# Replacements in a minibinder against elongation factor 1-beta

The target was elongation factor 1-beta from a Candidatus Bathyarchaeota archaeon.

Target sequence: MPAMRRSNYLAMRKMPRLRPTLQMSKVRLHRTIEKIQLTKVLVSIKIFPSDTTTDMNVLKDKVRKTLEGKASIYKYEEEPVAFGLVALIAHVLVPEEVQGRMDEVEDLLKQTDGVSEVQVMVSRRIA

Starting binder sequence: SRRLRRRLLRNFRRFLREILAGEEPAFELISASENVRTYELEDDGVTMRVVERKVVLGDRPMYEYTLVYQEGGRARFFAMVFIPASERKRQ

Predicted structure:
Amino acid sequence: MPAMRRSNYLAMRKMPRLRPTLQMSKVRLHRTIEKIQLTKVLVSIKIFPSDTTTDMNVLKDKVRKTLEGKASIYKYEEEPVAFGLVALIAHVLVPEEVQGRMDEVEDLLKQTDGVSEVQVMVSRRIA
Amino acid sequence: SRRLRRRLLRNFRRFLREILAGEEPAFELISASENVRTYELEDDGVTMRVVERKVVLGDRPMYEYTLVYQEGGRARFFAMVFIPASERKRQ
Repeated sequence: MPAMRRSNYLAMRKMPRLRPTLQMSKVRLHRTIEKIQLTKVLVSIKIFPSDTTTDMNVLKDKVRKTLEGKASIYKYEEEPVAFGLVALIAHVLVPEEVQGRMDEVEDLLKQTDGVSEVQVMVSRRIA
Repeated sequence: SRRLRRRLLRNFRRFLREILAGEEPAFELISASENVRTYELEDDGVTMRVVERKVVLGDRPMYEYTLVYQEGGRARFFAMVFIPASERKRQ
């Protein structure tokens, strides 16, 4: 938001065409593309199943389907809690450039059948 | 049932209040390791466990408290909360 001062406004007004033209535009476009590819967030999400009847492989499959097209799953971990109840930790790559994607991912996982609670544990930007 | 959910919530709130005040909780400590403590209370055929886990969220040391209960041989998740380590009084 702070980058939207007067100079940014004037640049937006002078761009009725969205295509780059000439050599200088090509260099600027290349650097913009590199920024986008470097702006992913690695997020560790702890998922509590509703009870011990939840099969972990079934839950992993549901999580995979829920996140398809939204975030990439890097790996899973399992964390015993109590009475044989096991929490599933999903490590996911979330595109930072999509507004509200992390909130969407969390909400979708909370709505997944067999899930009681979802908690974001760790997030960091990766290159 | 609604009655069970109310009882679970009451016990969880009481436990958290006791822990935050540095008091001995009514739940019995049944196991302890470096990062995990497990407390148990049995009441009217329902066994409750609170698992206290030391965690770090965004560089902040926190305690994670998870209430799980067992009724008729079936275990279920009830609730969890995070409390900053700075808000917990001495043991």

Every structure and outcome described here came from computation, and no affinity was measured.

Round 1. T66F was predicted to be strongly deleterious relative to the starting binder, which remained the working design. Binder Thr66, on strand 4, had rested against target Phe48, but the variant could not be placed reliably on the target. A second aromatic ring probably needed more room than this site offered.

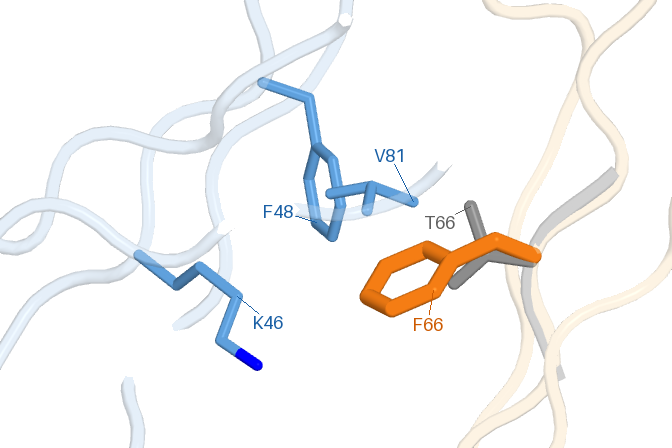
T66F overlaid on the earlier pose near target Lys46, Phe48 and Val81; close-ups show the old side chain in gray, the new in orange and target residues in blue. Here and below, any dashes link polar atoms that lie close in one sampled model; only those that persist from model to model count as bonds in the text.

Round 2. T47V/L57F was predicted to be neutral and was not kept. On binder strand 3, Val47 met target Phe83 as the similarly shaped threonine had. Phe57 lay against target Met121, which leucine had only grazed, but the added nonpolar contact brought no net gain for the pair.

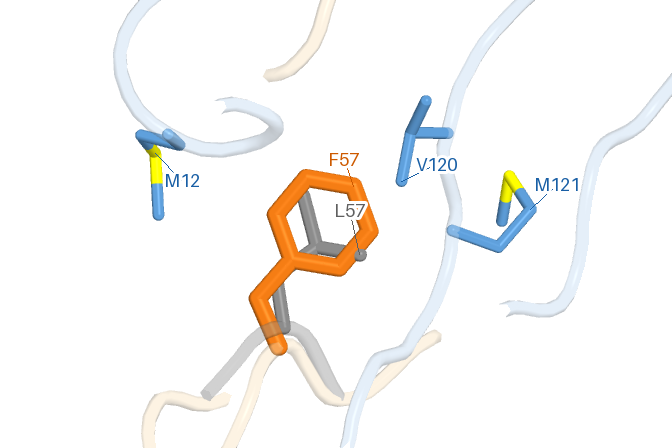
L57F with target Met12, Val120 and Met121, the old binder overlaid on the new pose.

Round 3. R49Y scored far below the working design and was dropped. Binder Arg49, on strand 3, had lain across target Ala82 and Phe83, whereas tyrosine left the binding arrangement uncertain. Arginine's flexible stem can follow a nonpolar surface in a way that a rigid ring perhaps could not.

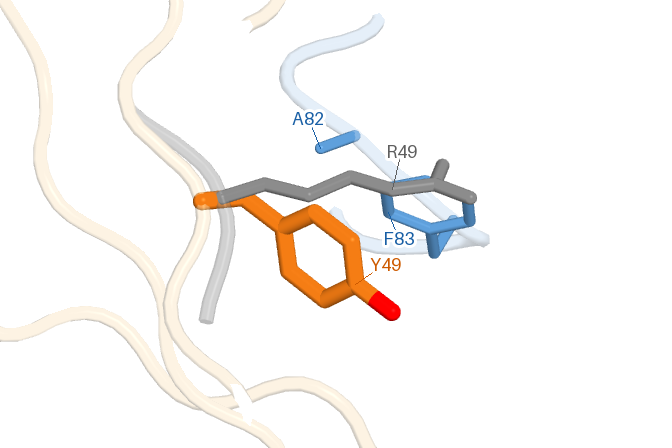
R49Y beside target Ala82 and Phe83.

Round 4. V68L was predicted to be harmful and was set aside. Valine on binder strand 4 had touched target Ala82, Phe83 and Leu85, while leucine met Val81 and Phe83. The binder moved, and its Arg74 lost a salt bridge to target Asp51, suggesting that the longer side chain displaced it.

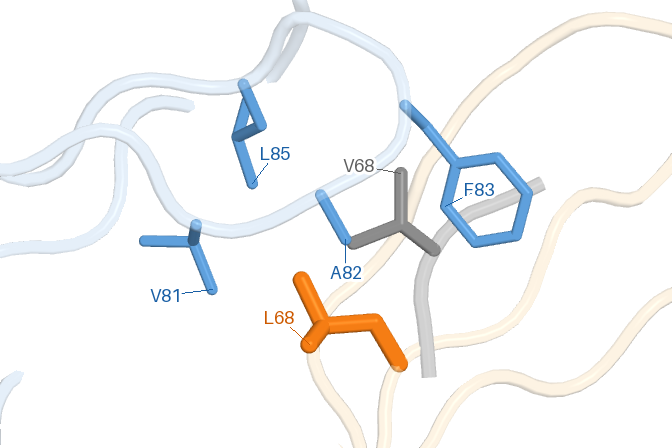
V68L among target Val81, Ala82, Phe83 and Leu85.

Round 5. G58D scored below the working design and was discarded. Neither residue at this binder loop position held a steady contact with the target, so the contacts did not explain the result. The loop may have needed glycine's backbone freedom.

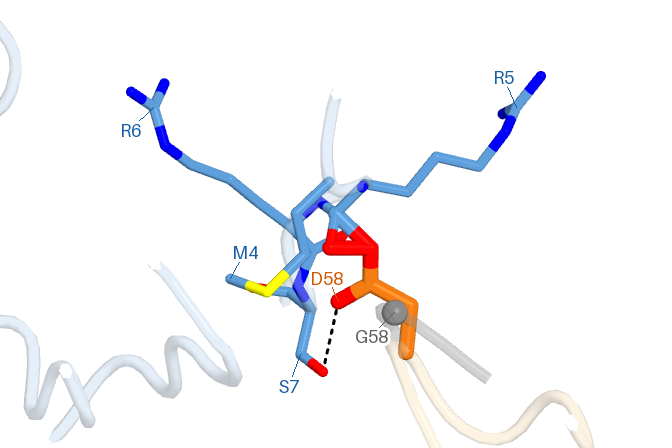
G58D with target Met4, Arg5, Arg6 and Ser7.

Round 6. F77V was predicted to be deleterious and was not retained. Phe77, on binder strand 5, had spanned target Phe48 and Glu117, but valine reached only Phe48. The pose changed, and binder Val68 parted from target Leu85. Valine was probably too short to bridge this surface.

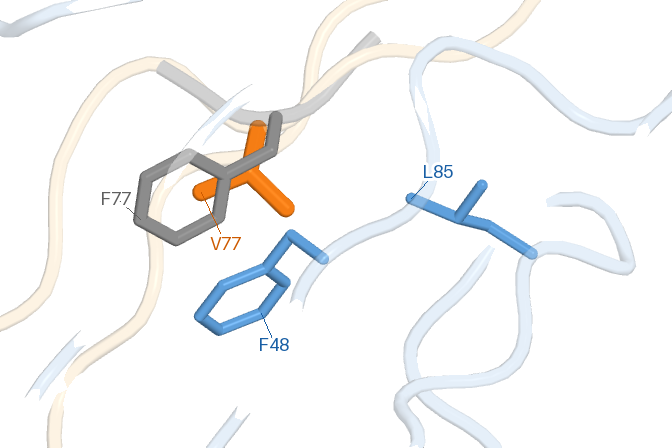
F77V with target Phe48 and Leu85, the old binder overlaid on the new pose.

Round 7. R53H scored far below the working design and was rejected. Arg53, on binder strand 3, had formed a salt bridge with target Glu79 and a hydrogen bond to the Pro80 backbone, despite the like charge of target Lys46 nearby. The variant had no dependable pose, plausibly because histidine is shorter and mostly uncharged.

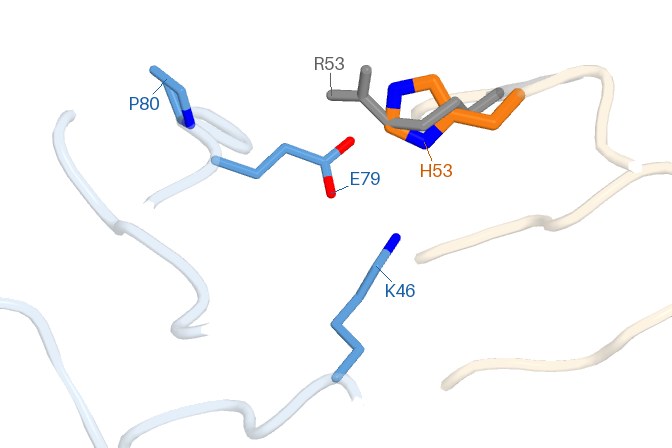
R53H near target Lys46, Glu79 and Pro80.

Round 8. V68T was predicted to be very harmful and was not kept. Valine's fit against target Ala82, Phe83 and Leu85 gave way to an uncertain complex. Threonine has nearly the same shape but trades a methyl for a hydroxyl, so, taken with V68L, the result implied a need for both compactness and nonpolar character.

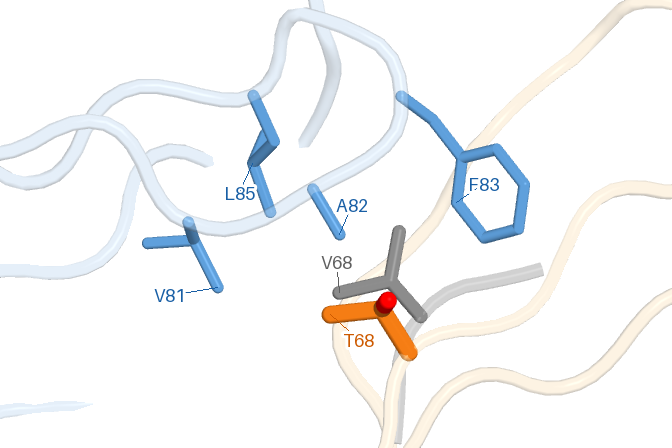
V68T among target Val81, Ala82, Phe83 and Leu85.

Round 9. E64L was predicted to be strongly deleterious and was dropped. Glu64, on binder strand 4, had paired with target Lys46 while lying near the like-charged Glu79. No reliable placement emerged with leucine, which suggested that the salt bridge outweighed any repulsion.

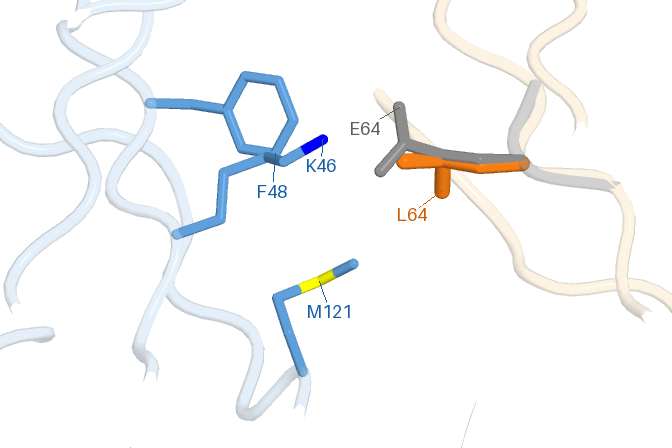
E64L overlaid on the earlier pose near target Lys46, Phe48 and Met121.

Round 10. V51F/R74W scored far below the working design and was discarded. Binder Val51, on strand 3, had touched target Val81, and binder Arg74, on strand 5, had formed the salt bridge with target Asp51. The variant's pose was unresolved. Crowding, the lost charge or both could have been responsible.

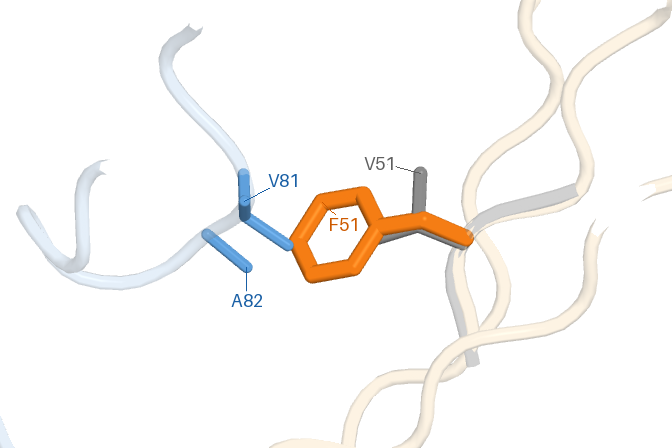
V51F overlaid on the earlier pose near target Val81 and Ala82.

Round 11. F82Y was predicted to be beneficial and entered the working design. Phenylalanine on binder strand 5 had rested on target Gln119 and Met121, whereas tyrosine only brushed Lys46, Val120 and Met121. Its hydroxyl may have suited these partly polar surroundings, but the lighter contacts did not account for the gain.

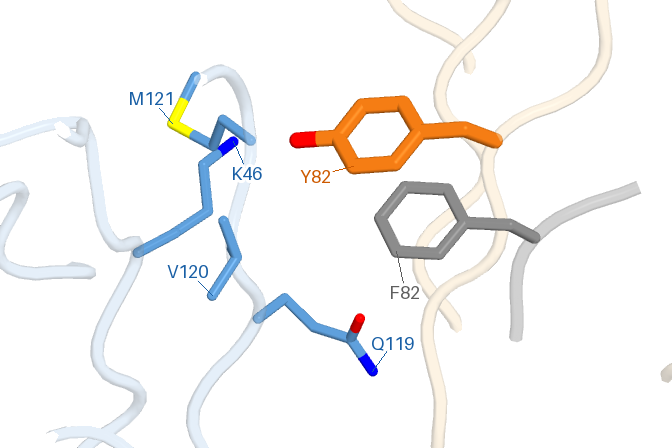
F82Y near target Lys46, Gln119, Val120 and Met121.

Round 12. Q70W scored far below the new working design and was not adopted. Gln70, on binder strand 4, had lain against target Phe83, and with tryptophan the complex could not be modelled with confidence. Other binder side chains already surrounded Phe83, probably leaving little space for an indole.

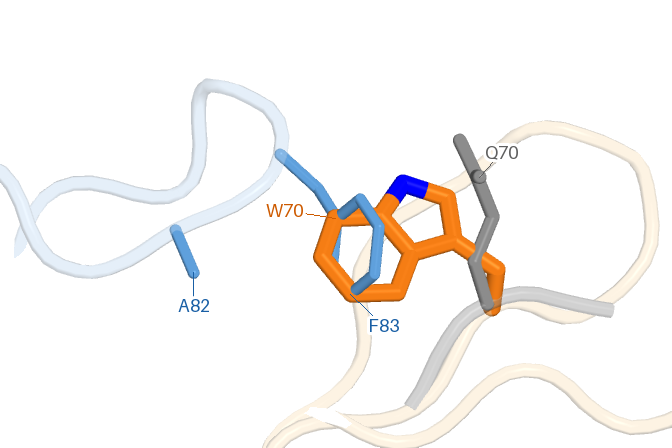
Q70W overlaid on the earlier pose near target Ala82 and Phe83.

Round 13. E64A was predicted to be harmful and was set aside. Alanine made no lasting target contact, the salt bridge to target Lys46 disappeared, and the binder shifted. Both a small and a large nonpolar residue had now fared poorly here, pointing to the value of the carboxylate.

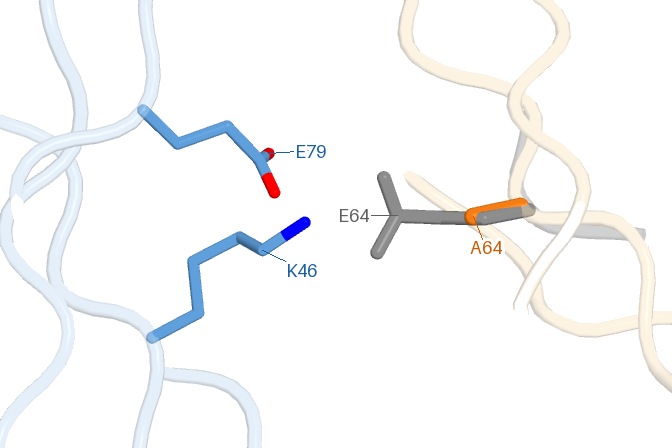
E64A near target Lys46 and Glu79.

Round 14. R53H, now alongside binder Tyr82, scored below the working design and was dropped. Histidine touched target Glu79 but formed neither the salt bridge nor the hydrogen bond to target Pro80. Binder Val68 gained contact with target Val81 and Ala82, apparently without making up for those polar bonds.

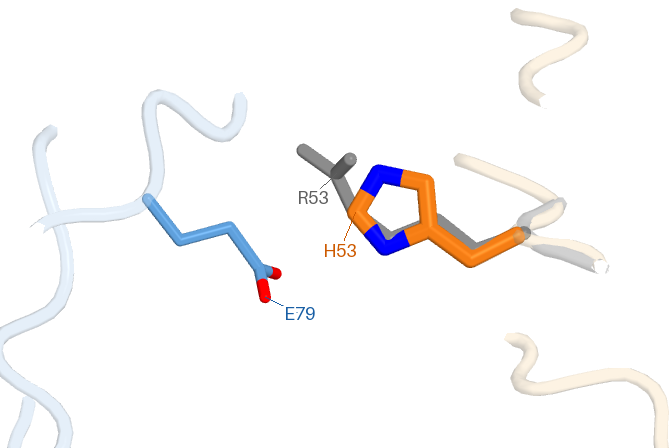
R53H beside target Glu79, the old binder overlaid on the new pose.

Round 15. R53K/A75Q was predicted to be highly deleterious and was rejected. Binder Lys53 kept the salt bridge to target Glu79 but lost the bond to Pro80. On binder strand 5, Ala75 had touched target Phe83; glutamine also reached Leu85 and hydrogen-bonded to Thr52. The pose moved, however, and binder Arg74 lost its pairing with target Asp51. Either replacement could have caused the decline.

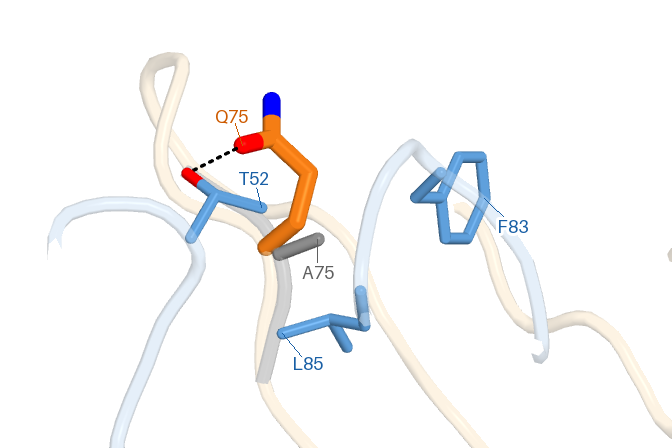
A75Q with target Thr52, Phe83 and Leu85, the old binder overlaid on the new pose.

Round 16. T47S scored far above the working design and was carried forward. Serine only skimmed target Phe83, where threonine had sat firmly, and the binder settled differently. Its Val55 met target Met121, Leu57 met target Gln119, and Gly58 formed a backbone-to-backbone hydrogen bond with Met121, although binder Met80 left Gln119. Removing a methyl group may have allowed this repositioning, which the branched valine of round 2 would not have done.

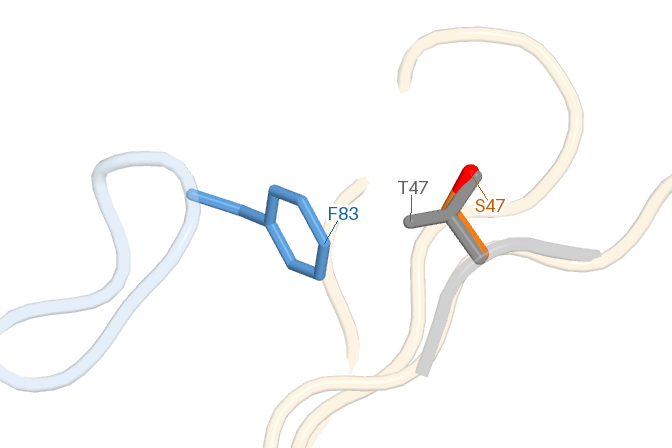
T47S beside target Phe83, the old binder overlaid on the new pose.

Round 17. L57Q/A79E was predicted to be harmful and was not kept. Binder Leu57 had rested on target Gln119 and Met121, but glutamine lay against Val122 and Ser123. Binder position 79, on strand 5, made no steady contact before or after. As the pose shifted, binder Val55 and Gly58 lost target Met121, and binder Thr66 lost target Val81. A polar residue at 57 may have unsettled this region, though the added charge at 79 could also have contributed.

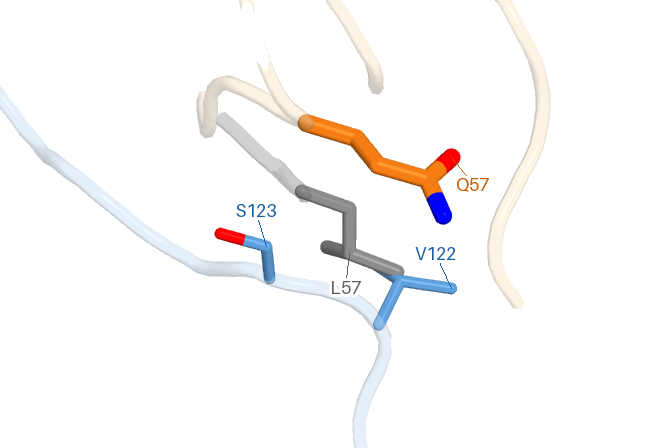
L57Q with target Val122 and Ser123, the old binder overlaid on the new pose.

Round 18. R49A scored below the working design and was discarded. Alanine still touched target Phe83 but no longer Ala82. Binder Glu40 gained target Phe83 and binder Met80 regained target Gln119, while the contacts that binder Val55, Leu57 and Gly58 had acquired in round 16 disappeared. With R49Y, this suggested a need for a long, flexible side chain.

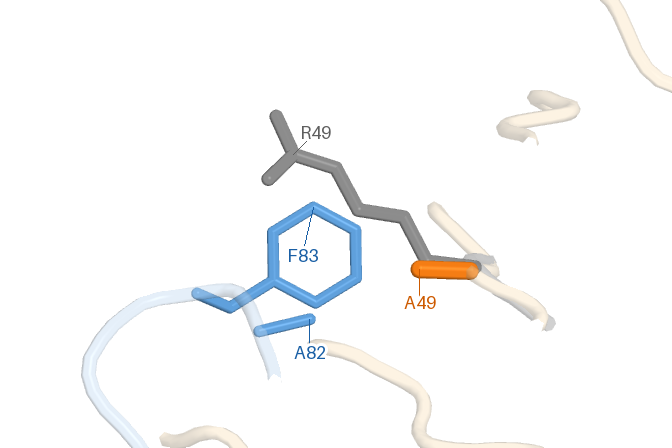
R49A beside target Ala82 and Phe83.

Round 19. L57V/F77L was predicted to be helpful and became the working design. Binder Val57 only grazed target Gln119, Val120 and Met121, where leucine had pressed on Gln119 and Met121. Binder Leu77 kept target Phe48 and Glu117 but gave up phenylalanine's contacts with Ser50 and Ser116, including a backbone hydrogen bond to Ser50. Binder Val56 gained target Val122, and binder Thr66 lost target Val81. Leucine retained the reach that valine had lacked in round 6, but the contacts did not clearly explain the gain, and neither replacement could be credited alone.

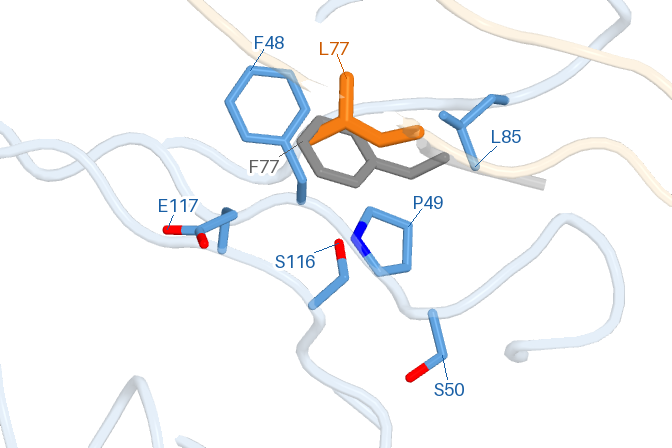
F77L among target Phe48, Pro49, Ser50, Leu85, Ser116 and Glu117.

The best design overall carried T47S/L57V/F77L/F82Y. It scored far above the starting binder, and its interface was predicted with confidence.

Final binder sequence: SRRLRRRLLRNFRRFLREILAGEEPAFELISASENVRTYELEDDGVSMRVVERKVVVGDRPMYEYTLVYQEGGRARLFAMVYIPASERKRQ

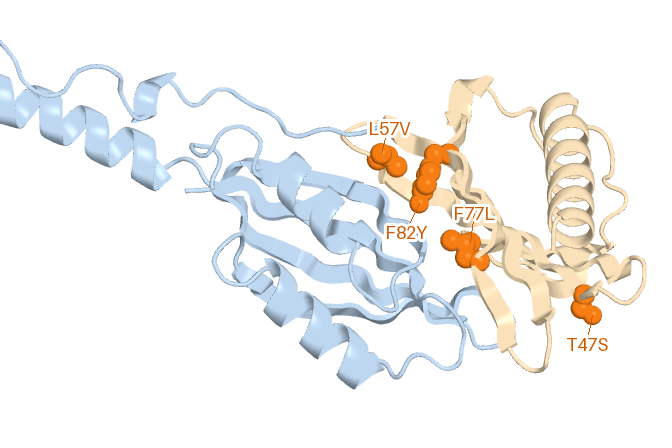
The final complex, with the target in pale blue, the binder in pale orange and side chains that differ from the start as orange spheres.

The predictions favored a closely fitted binder sheet over the target's Val81, Ala82, Phe83, Leu85 and Phe48. On the binder, this meant compact, nonpolar Val68, modestly sized Val51 and Thr66, flexible Arg49 and Gln70, and a small serine at 47. Position 77 appeared to need a nonpolar side chain long enough to span target Phe48 and Glu117.

They also favored complementary charges: binder Arg53 for target Glu79 and the Pro80 backbone, binder Glu64 for target Lys46, and binder Arg74 and Arg76 for target Asp51, beside the backbone bond from binder Ala75 to target Thr52. Along target Gln119 to Val122, the preferred binder offered nonpolar residues at 55 to 57 and at 80, the backbone of Gly58, and tyrosine at 82. Changes to avoid were aromatic bulk at binder positions 49, 66 and 70, truncation at 49, a longer or polar residue at 68, aspartate at 58, and loss of the charges at 53 and 64.